The starting design was a 64-residue minibinder, modelled with its third helix lying against a 3'-5' exonuclease from Pseudomonadaceae.

Target sequence: MTHYVIDLETLGKKAPAPIVAIGCVRIDGLAITGERYWQIDLASAMAHGGVPDASTITWWLQQGDEARREIDGSTPGLDLPRALEQVAEFMLEQDGDRLVWGNGATFDNVILRRAFDDCAIEAPWPFWHDRDLRTILGLYPEAKAREFEGVKHHALHDARHEARMLIDALRMHEQRNSERGITVAPERDCRFEVGSGEAFGLQVVVDPAMPPNAIRLVQS

Starting binder: MRPRTEREGNEEVRRLIRALEDAGLPEAERDRALIEAAGDGRFLLTPRARLRLRVARRREAERS

This is the structural model for those sequences.
Amino acid sequence: MTHYVIDLETLGKKAPAPIVAIGCVRIDGLAITGERYWQIDLASAMAHGGVPDASTITWWLQQGDEARREIDGSTPGLDLPRALEQVAEFMLEQDGDRLVWGNGATFDNVILRRAFDDCAIEAPWPFWHDRDLRTILGLYPEAKAREFEGVKHHALHDARHEARMLIDALRMHEQRNSERGITVAPERDCRFEVGSGEAFGLQVVVDPAMPPNAIRLVQS
Amino acid sequence: MRPRTEREGNEEVRRLIRALEDAGLPEAERDRALIEAAGDGRFLLTPRARLRLRVARRREAERS
């Protein structure tokens, strides 16, 4: 199971907002294993169905010079379909299922998937693999404590920050799950081996005082 | 023998792409070879193979 964190910089709040930058960070085994950054030509994004909104344009005009470089054309951007092909290539470099995290998914994932559809390019992940960083950070709010590094509103720097928070949240989640177990009666005909370390991702603890065929959850 | 599973087809497409790159063929020749192989119906195409084929067909159309 591979995780991808995406961050979009756009000129709108909802699909089909024009995408002007994409940051994408790959996570394997709770570690960052790849990063990509694409700048997208605004004229191309609009030509392929992007519709900007005025409040987002005004908001960008109010940002500092470093942040505005994401959208000001100071570096040439890719044609939108070419950028999307490269996004798909990056996500498909590894076989198997992939989860794609947005912050929130109702912004990043919806806008990006709409752009794939509008360009007639198959998105590299099914919609049921959409994940929302806001959901998991609500469950593990301590994961939000990291200091931001880099330029705020830079698509890759934002995506990297979000990926670090996701790794921390996933680690906390794994720790919580490992602290729960299933206790089974010893020497009984059951589906679990007596003395086994885990069953169904839970630690198995043998307790000879339990009634026959009984199972209870054990928190450590 | 033709592959009977998606996994077998994936491996065959992967070998073809790698062989074309390793042979040092020009991009146009690699694209045409992939288009020809896919047209034979030899493979159950994965998302990765479909993407590679789409890109090859787009580049070939641009060369025309």
């Amino acid at each position: 199971m591979t995780h991808y964190v995406i961050d979009l910089e756009t000129l709108g709040k909802k699909a089909p907002a024009p995408i002007v930058a994409i940051g994408c960070v790959r996570i394997d085994g709770l570690a960052i294993t790849g990063e990509r950054y694409w700048q997208i030509d605004l004229a191309s994004a609009m030509a392929h169905g992007g519709v900007p909104d005025a409040s987002t344009i005004t908001w960008w005009l109010q940002q500092g010079d470093e942040a505005r470089r994401e959208i000001d054309g100071s570096t040439p951007g890719l044609d939108l379909p070419r950028a999307l092909e490269q996004v798909a290539e990056f996500m498909l470099e590894q076989d198997g299922d992939r989860l794609v995290w947005g912050n929130g998914a109702t912004f990043d994932n919806v806008i990006l998937r709409r752009a794939f559809d509008d360009c007639a390019i198959e998105a590299p992940w099914p919609f049921w693999h959409d994940r929302d960083l806001r959901t998991i950070l609500g469950l593990y709010p301590e994961a939000k404590a990291r200091e931001f590094e880099g330029v705020k509103h830079h698509a890759l720097h934002d995506a990297r920050h979000e990926a670090r928070m996701l790794i921390d949240a996933l680690r906390m989640h794994e720790q919580r799950n490992s602290e729960r177990g299933i206790t089974v009666a010893p020497e009984r005909d059951c589906r679990f081996e007596v003395g086994s370390g885990e069953a169904f991702g839970l630690q198995v603890v043998v307790d000879p005082a339990m009634p026959p065929n009984a199972i209870r959850l054990v928190q450590s | 023998m033709r592959p009977r599973t998606e996994r077998e087809g994936n491996e065959e497409v992967r070998r073809l792409i790698r062989a074309l790159e390793d042979a040092g063929l020009p991009e146009a020749e690699r694209d045409r070879a992939l288009i020809e192989a896919a047209g034979d119906g030899r493979f159950l195409l994965t998302p990765r193979a479909r993407l590679r084929l789409r890109v090859a067909r787009r580049r070939e159309a641009e060369r025309s």

Along that helix, binder Pro47, Arg48 and Leu51 gathered around target Leu92, while binder Arg54 rested on target Ile121. Much of the surrounding surface was acidic. Binder Arg50 and Arg58 formed salt bridges with target Glu122 and Glu85, respectively, and Arg14 reached from the binder's first helix to target Asp95. All structures and binding outcomes here were computed, not measured. Each variant was built on the best design so far, called the current lead.

The first edit, R50A, removed the binder arginine that paired with target Glu122. Against the target, this variant was predicted to perform worse than the starting design. It could not be placed reliably on the target, but alanine has neither the reach nor the charge for a salt bridge, which probably explained the loss.

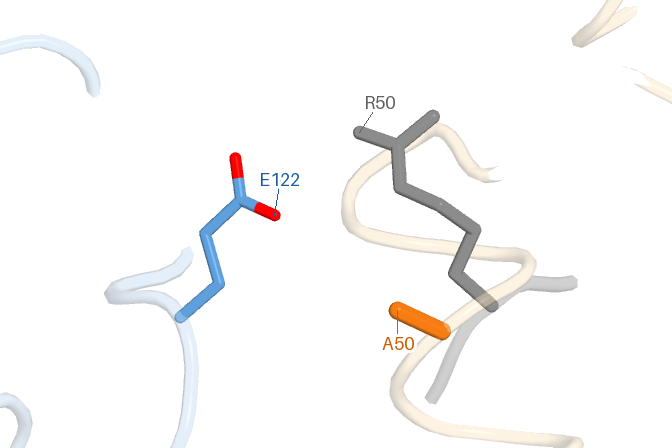
R50A beside target Glu122, with the old side chain in gray, the new one in orange and the target in blue. In every panel, a dashed line is a polar contact in that particular model; the text goes by what most predictions agree on, which may be fewer bonds.

P47F replaced the binder proline resting on target Leu92 with phenylalanine. With this edit, predicted binding went down sharply, and no dependable binding arrangement emerged. Proline is compact and restricts the backbone, so a large aromatic ring may have changed both the local shape and the fit.

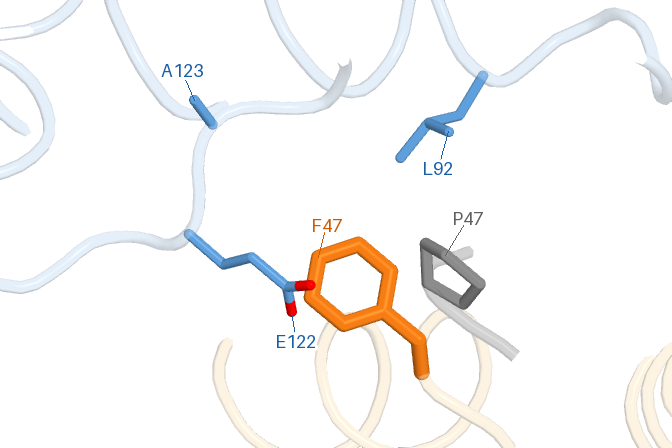
P47F laid onto the earlier design's pose, with target Leu92, Glu122 and Ala123.

R48F and R50N came together, changing the binder arginine against target Leu92 and Glu93 and the one paired with target Glu122. This binder was expected to bind far less avidly than the current lead, and its position was uncertain. Removing positive charge near an acidic surface was a plausible cause, though neither edit could be blamed alone.

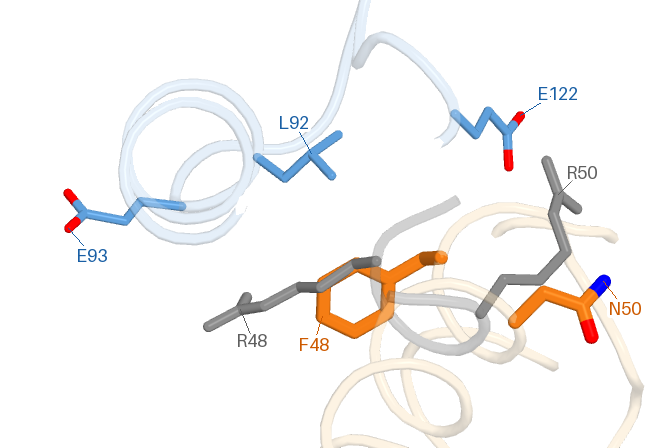
R48F and R50N overlaid on the earlier pose, with target Leu92, Glu93 and Glu122.

R54H changed a binder arginine that lay against target Ile121 and hydrogen-bonded to the backbone of target Cys119 and Ala120. Modelled in complex with the target, the variant was seemingly a stronger binder, and it became the current lead. Histidine gave up the backbone bonds, kept the Ile121 contact and also touched target Glu85. Its compact ring may have fitted this spot better than a long, flexible chain.

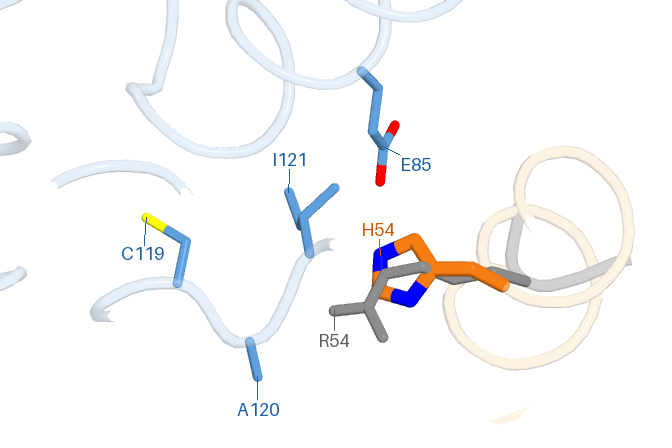
R54H among target Glu85, Cys119, Ala120 and Ile121.

L51V shortened the binder leucine lying across target Ala88, Glu89 and Leu92, while R52L replaced an arginine with no consistent target partner. The pair was a large predicted setback and left the binder without a clear placement. Valine may have fallen short of the surface that leucine covered, but losing a positive charge could also have mattered.

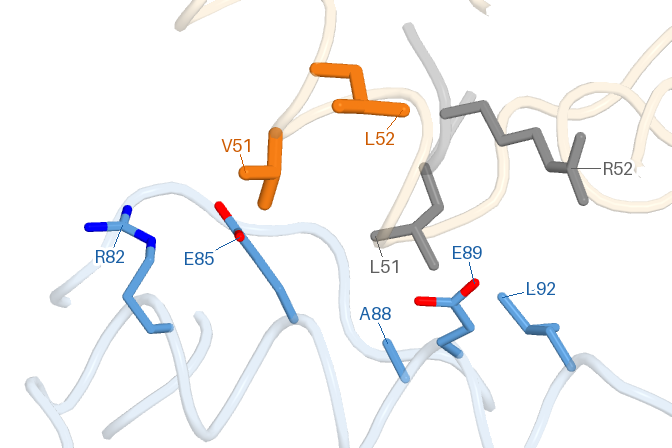
L51V and R52L superimposed on the earlier pose, with target Arg82, Glu85, Ala88, Glu89 and Leu92.

P47V put valine in place of binder Pro47, which only grazed target Leu92 in the current lead. What the edit did, basically, was greatly reduce predicted binding. No trustworthy complex emerged, and so faint a contact hardly explained the drop. Proline's influence on the backbone may have counted for more.

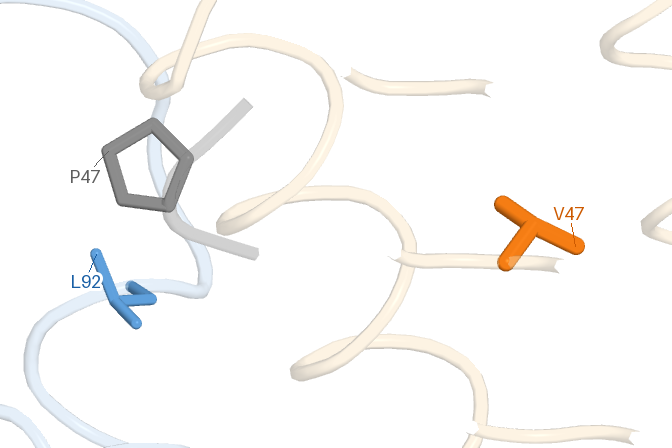
P47V laid onto the earlier pose beside target Leu92.

V55E introduced glutamate where a binder valine had rested on target Glu85. The variant performed far worse than the current lead in the predictions. Its contacts could not be read with confidence, but a negative charge near target Glu85 and Glu89 would probably have been repelled.

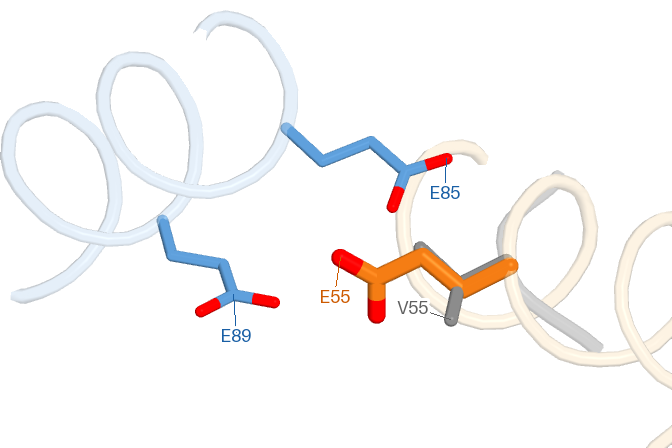
V55E with target Glu85 and Glu89.

P47I replaced the binder proline at the edge of target Leu92, and H54R restored arginine where histidine had touched target Glu85 and Ile121. With both edits made, computed binding fell steeply, and the binder had no well-defined position. Undoing the earlier histidine gain and losing proline could both have contributed.

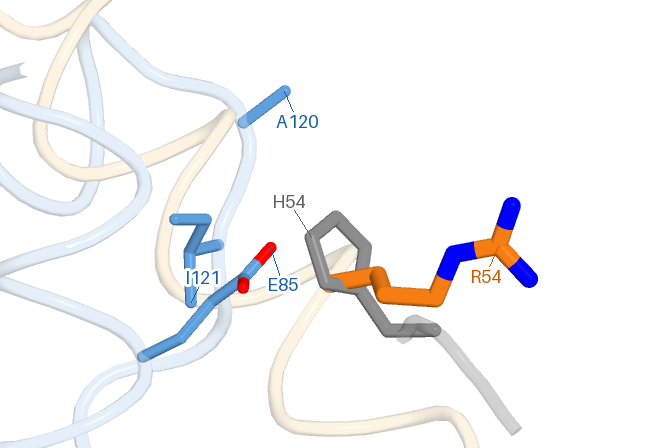
The H54R edit overlaid on the earlier pose, with target Glu85, Ala120 and Ile121.

R50F exchanged the binder's salt-bridge partner for target Glu122 for an aromatic ring. The resulting binder was expected to bind much less avidly than the current lead, and its placement was unresolved. Since small alanine had also lost ground here, the position seemed to need charge more than bulk.

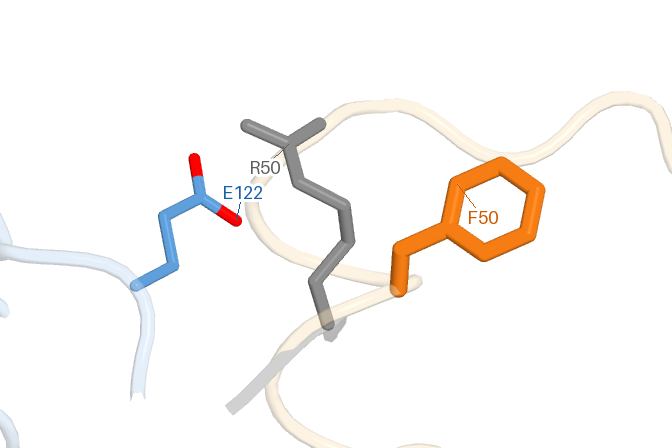
R50F superimposed on the earlier pose beside target Glu122.

R14F moved to the binder's first helix, where Arg14 now only brushed target Asp95. In the modelled complex, this variant appeared to be a weaker binder. Phenylalanine found no lasting contact. Elsewhere, binder Arg58 settled against target Glu85, while binder Glu62 lost a salt bridge to target Arg82, suggesting that the edit had shifted how the binder sat.

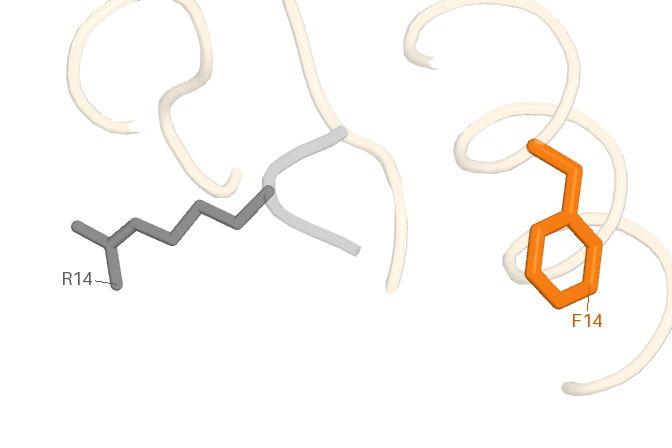
R14F with the old binder laid onto the new pose and no target residue close enough to draw.

L51Q made the binder residue over target Ala88, Glu89 and Leu92 polar, and V55L enlarged the one against target Glu85. Together they were predicted to be a major setback, with no reliable view of the new contacts. Glutamine probably suited the nonpolar patch poorly, although its effect could not be separated from that of V55L.

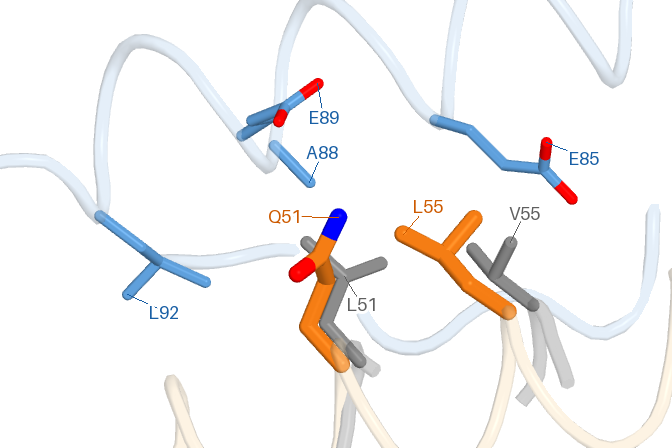
L51Q and V55L with target Glu85, Ala88, Glu89 and Leu92.

P47F returned, this time in the binder carrying His54, where the proline made only glancing contact with target Leu92. In short, it cut predicted binding severely and again left the placement in doubt. Every variant lacking Pro47 had fared badly, consistent with a role in shaping the binder.

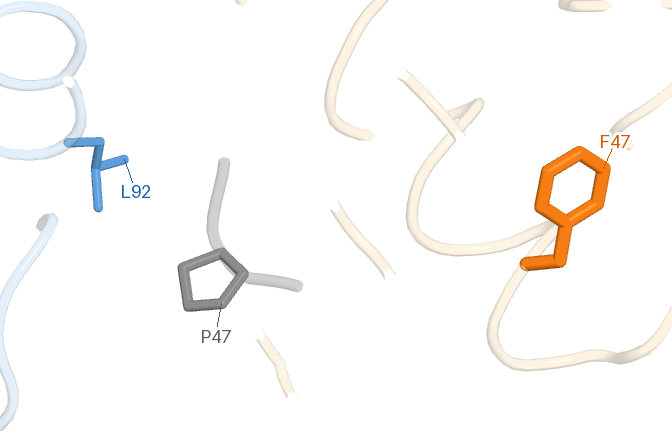
P47F in the His54 binder, laid onto the earlier pose beside target Leu92.

G9A changed a glycine in the binder's first helix that had no regular target contact, while V55I extended the valine against target Glu85. This variant was predicted to perform better than the current lead, and both edits were carried forward. Binder Ile55 reached target Glu89 as well as Glu85. Ala9 still had no target partner, but nearby binder Arg7 now leaned on target Asp95. Broader packing by isoleucine, a helix steadied by alanine, or both could have been responsible.

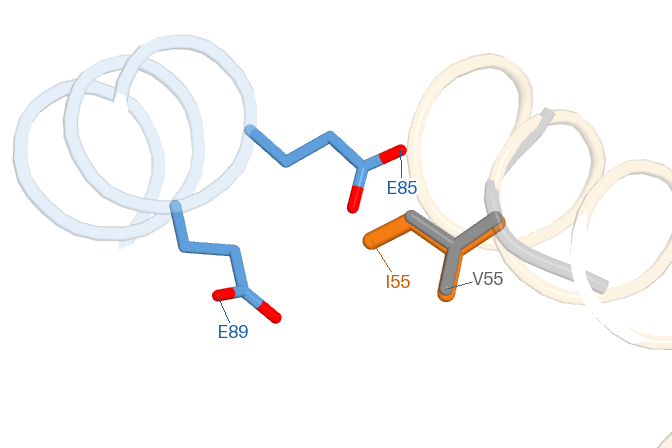
The V55I edit with target Glu85 and Glu89.

E12A trimmed a binder glutamate that made no persistent contact with the target. When this edit was made, predicted binding went down. Alanine did not engage the target either, and binder Arg7 lost its contact with target Asp95. The glutamate may have helped indirectly, by positioning charged neighbours on the first helix.

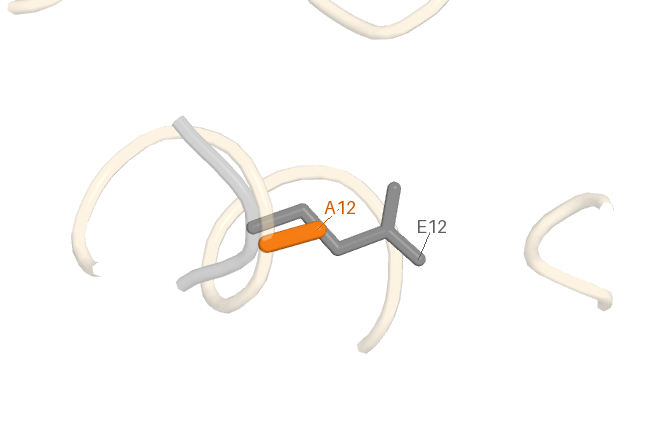
E12A with the old binder overlaid on the new pose and no target residue near enough to show.

R48Y replaced a binder arginine that, in the current lead, hydrogen-bonded to the backbone of target Leu92. The binder with this edit was expected to bind more avidly, and it took over as the current lead. Tyr48 lay against target Leu92, while binder Arg14 picked up a hydrogen bond to that residue's backbone. The ring probably added nonpolar contact without leaving the backbone unpaired. Phenylalanine had appeared here in a much poorer variant, but in an earlier design and alongside the loss of Arg50.

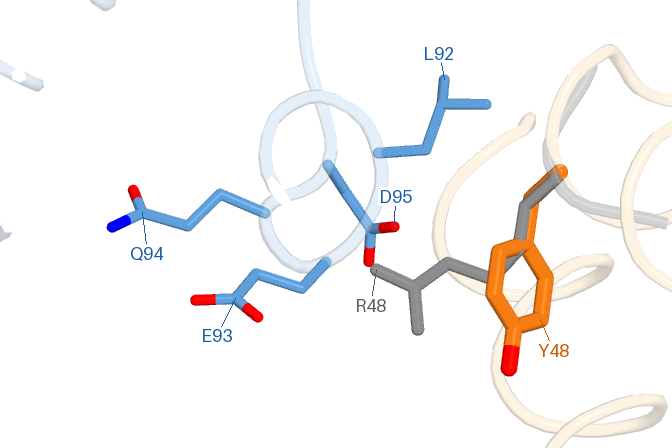
R48Y with target Leu92, Glu93, Gln94 and Asp95.

L51Y put tyrosine in place of the binder leucine spanning target Ala88, Glu89 and Leu92. Modelled with the target, the variant seemed a weaker binder. Tyrosine kept those contacts, touched target Glu85 and hydrogen-bonded to its backbone, and binder Asn10 met target Asp95. However, binder Arg14 lost its bond to target Leu92, and binder Ile55 lost touch with target Glu89. The larger ring may have made its own contacts at the expense of others.

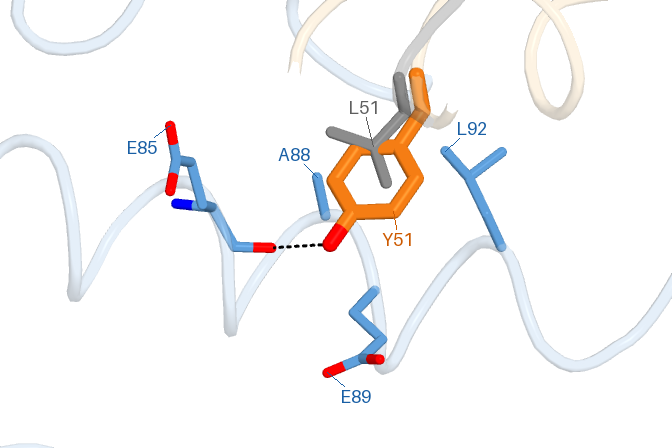
L51Y with target Glu85, Ala88, Glu89 and Leu92.

The best design overall carried G9A, R48Y, R54H and V55I. It was predicted to bind far better than the start, with a confidently modelled interface.

Final binder: MRPRTEREANEEVRRLIRALEDAGLPEAERDRALIEAAGDGRFLLTPYARLRLHIARRREAERS

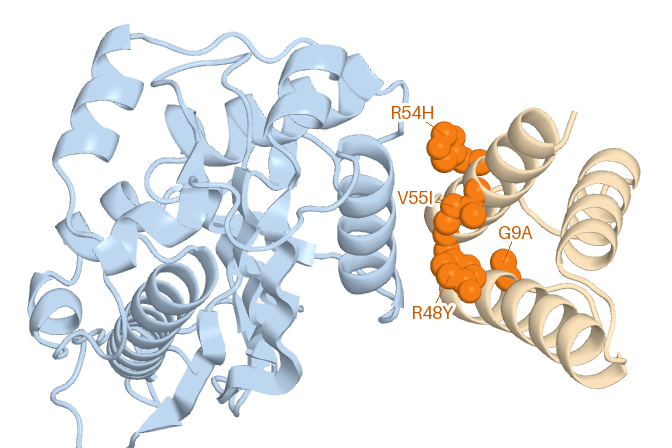
The whole final complex, with the target in pale blue, the binder in pale orange and the side chains changed by G9A, R48Y, R54H and V55I as orange spheres.

For this target, the predictions favored a helix with well-fitted side chains at the centre of the site. That meant leucine at binder position 51 over target Ala88, Glu89 and Leu92, and tyrosine at 48 against Leu92. Histidine was preferred to arginine at binder position 54, where it rested on target Ile121 and, in the final complex, hydrogen-bonded to target Glu85. Isoleucine at 55 covered target Glu85 and Glu89, though it was only tested together with G9A.

Around that centre, the predictions favored complementary charges. In the final complex, binder Arg14, Arg50, Arg52 and Arg58 paired with target Asp95, Glu122, Glu89 and Glu85, respectively. Binder Glu62 paired with target Arg82, perhaps offsetting the like charge of nearby binder Arg58, and binder Arg7 and Asn10 also met target Asp95.

The same predictions argued against replacing binder Arg14 or Arg50 with uncharged residues, placing an acid at 55, or putting a bulky ring at 51. Smaller or polar residues at 51 also looked unfavorable, but only in paired edits. They also favored keeping binder Pro47 and Glu12, which seemed to matter despite having little or no contact with the target.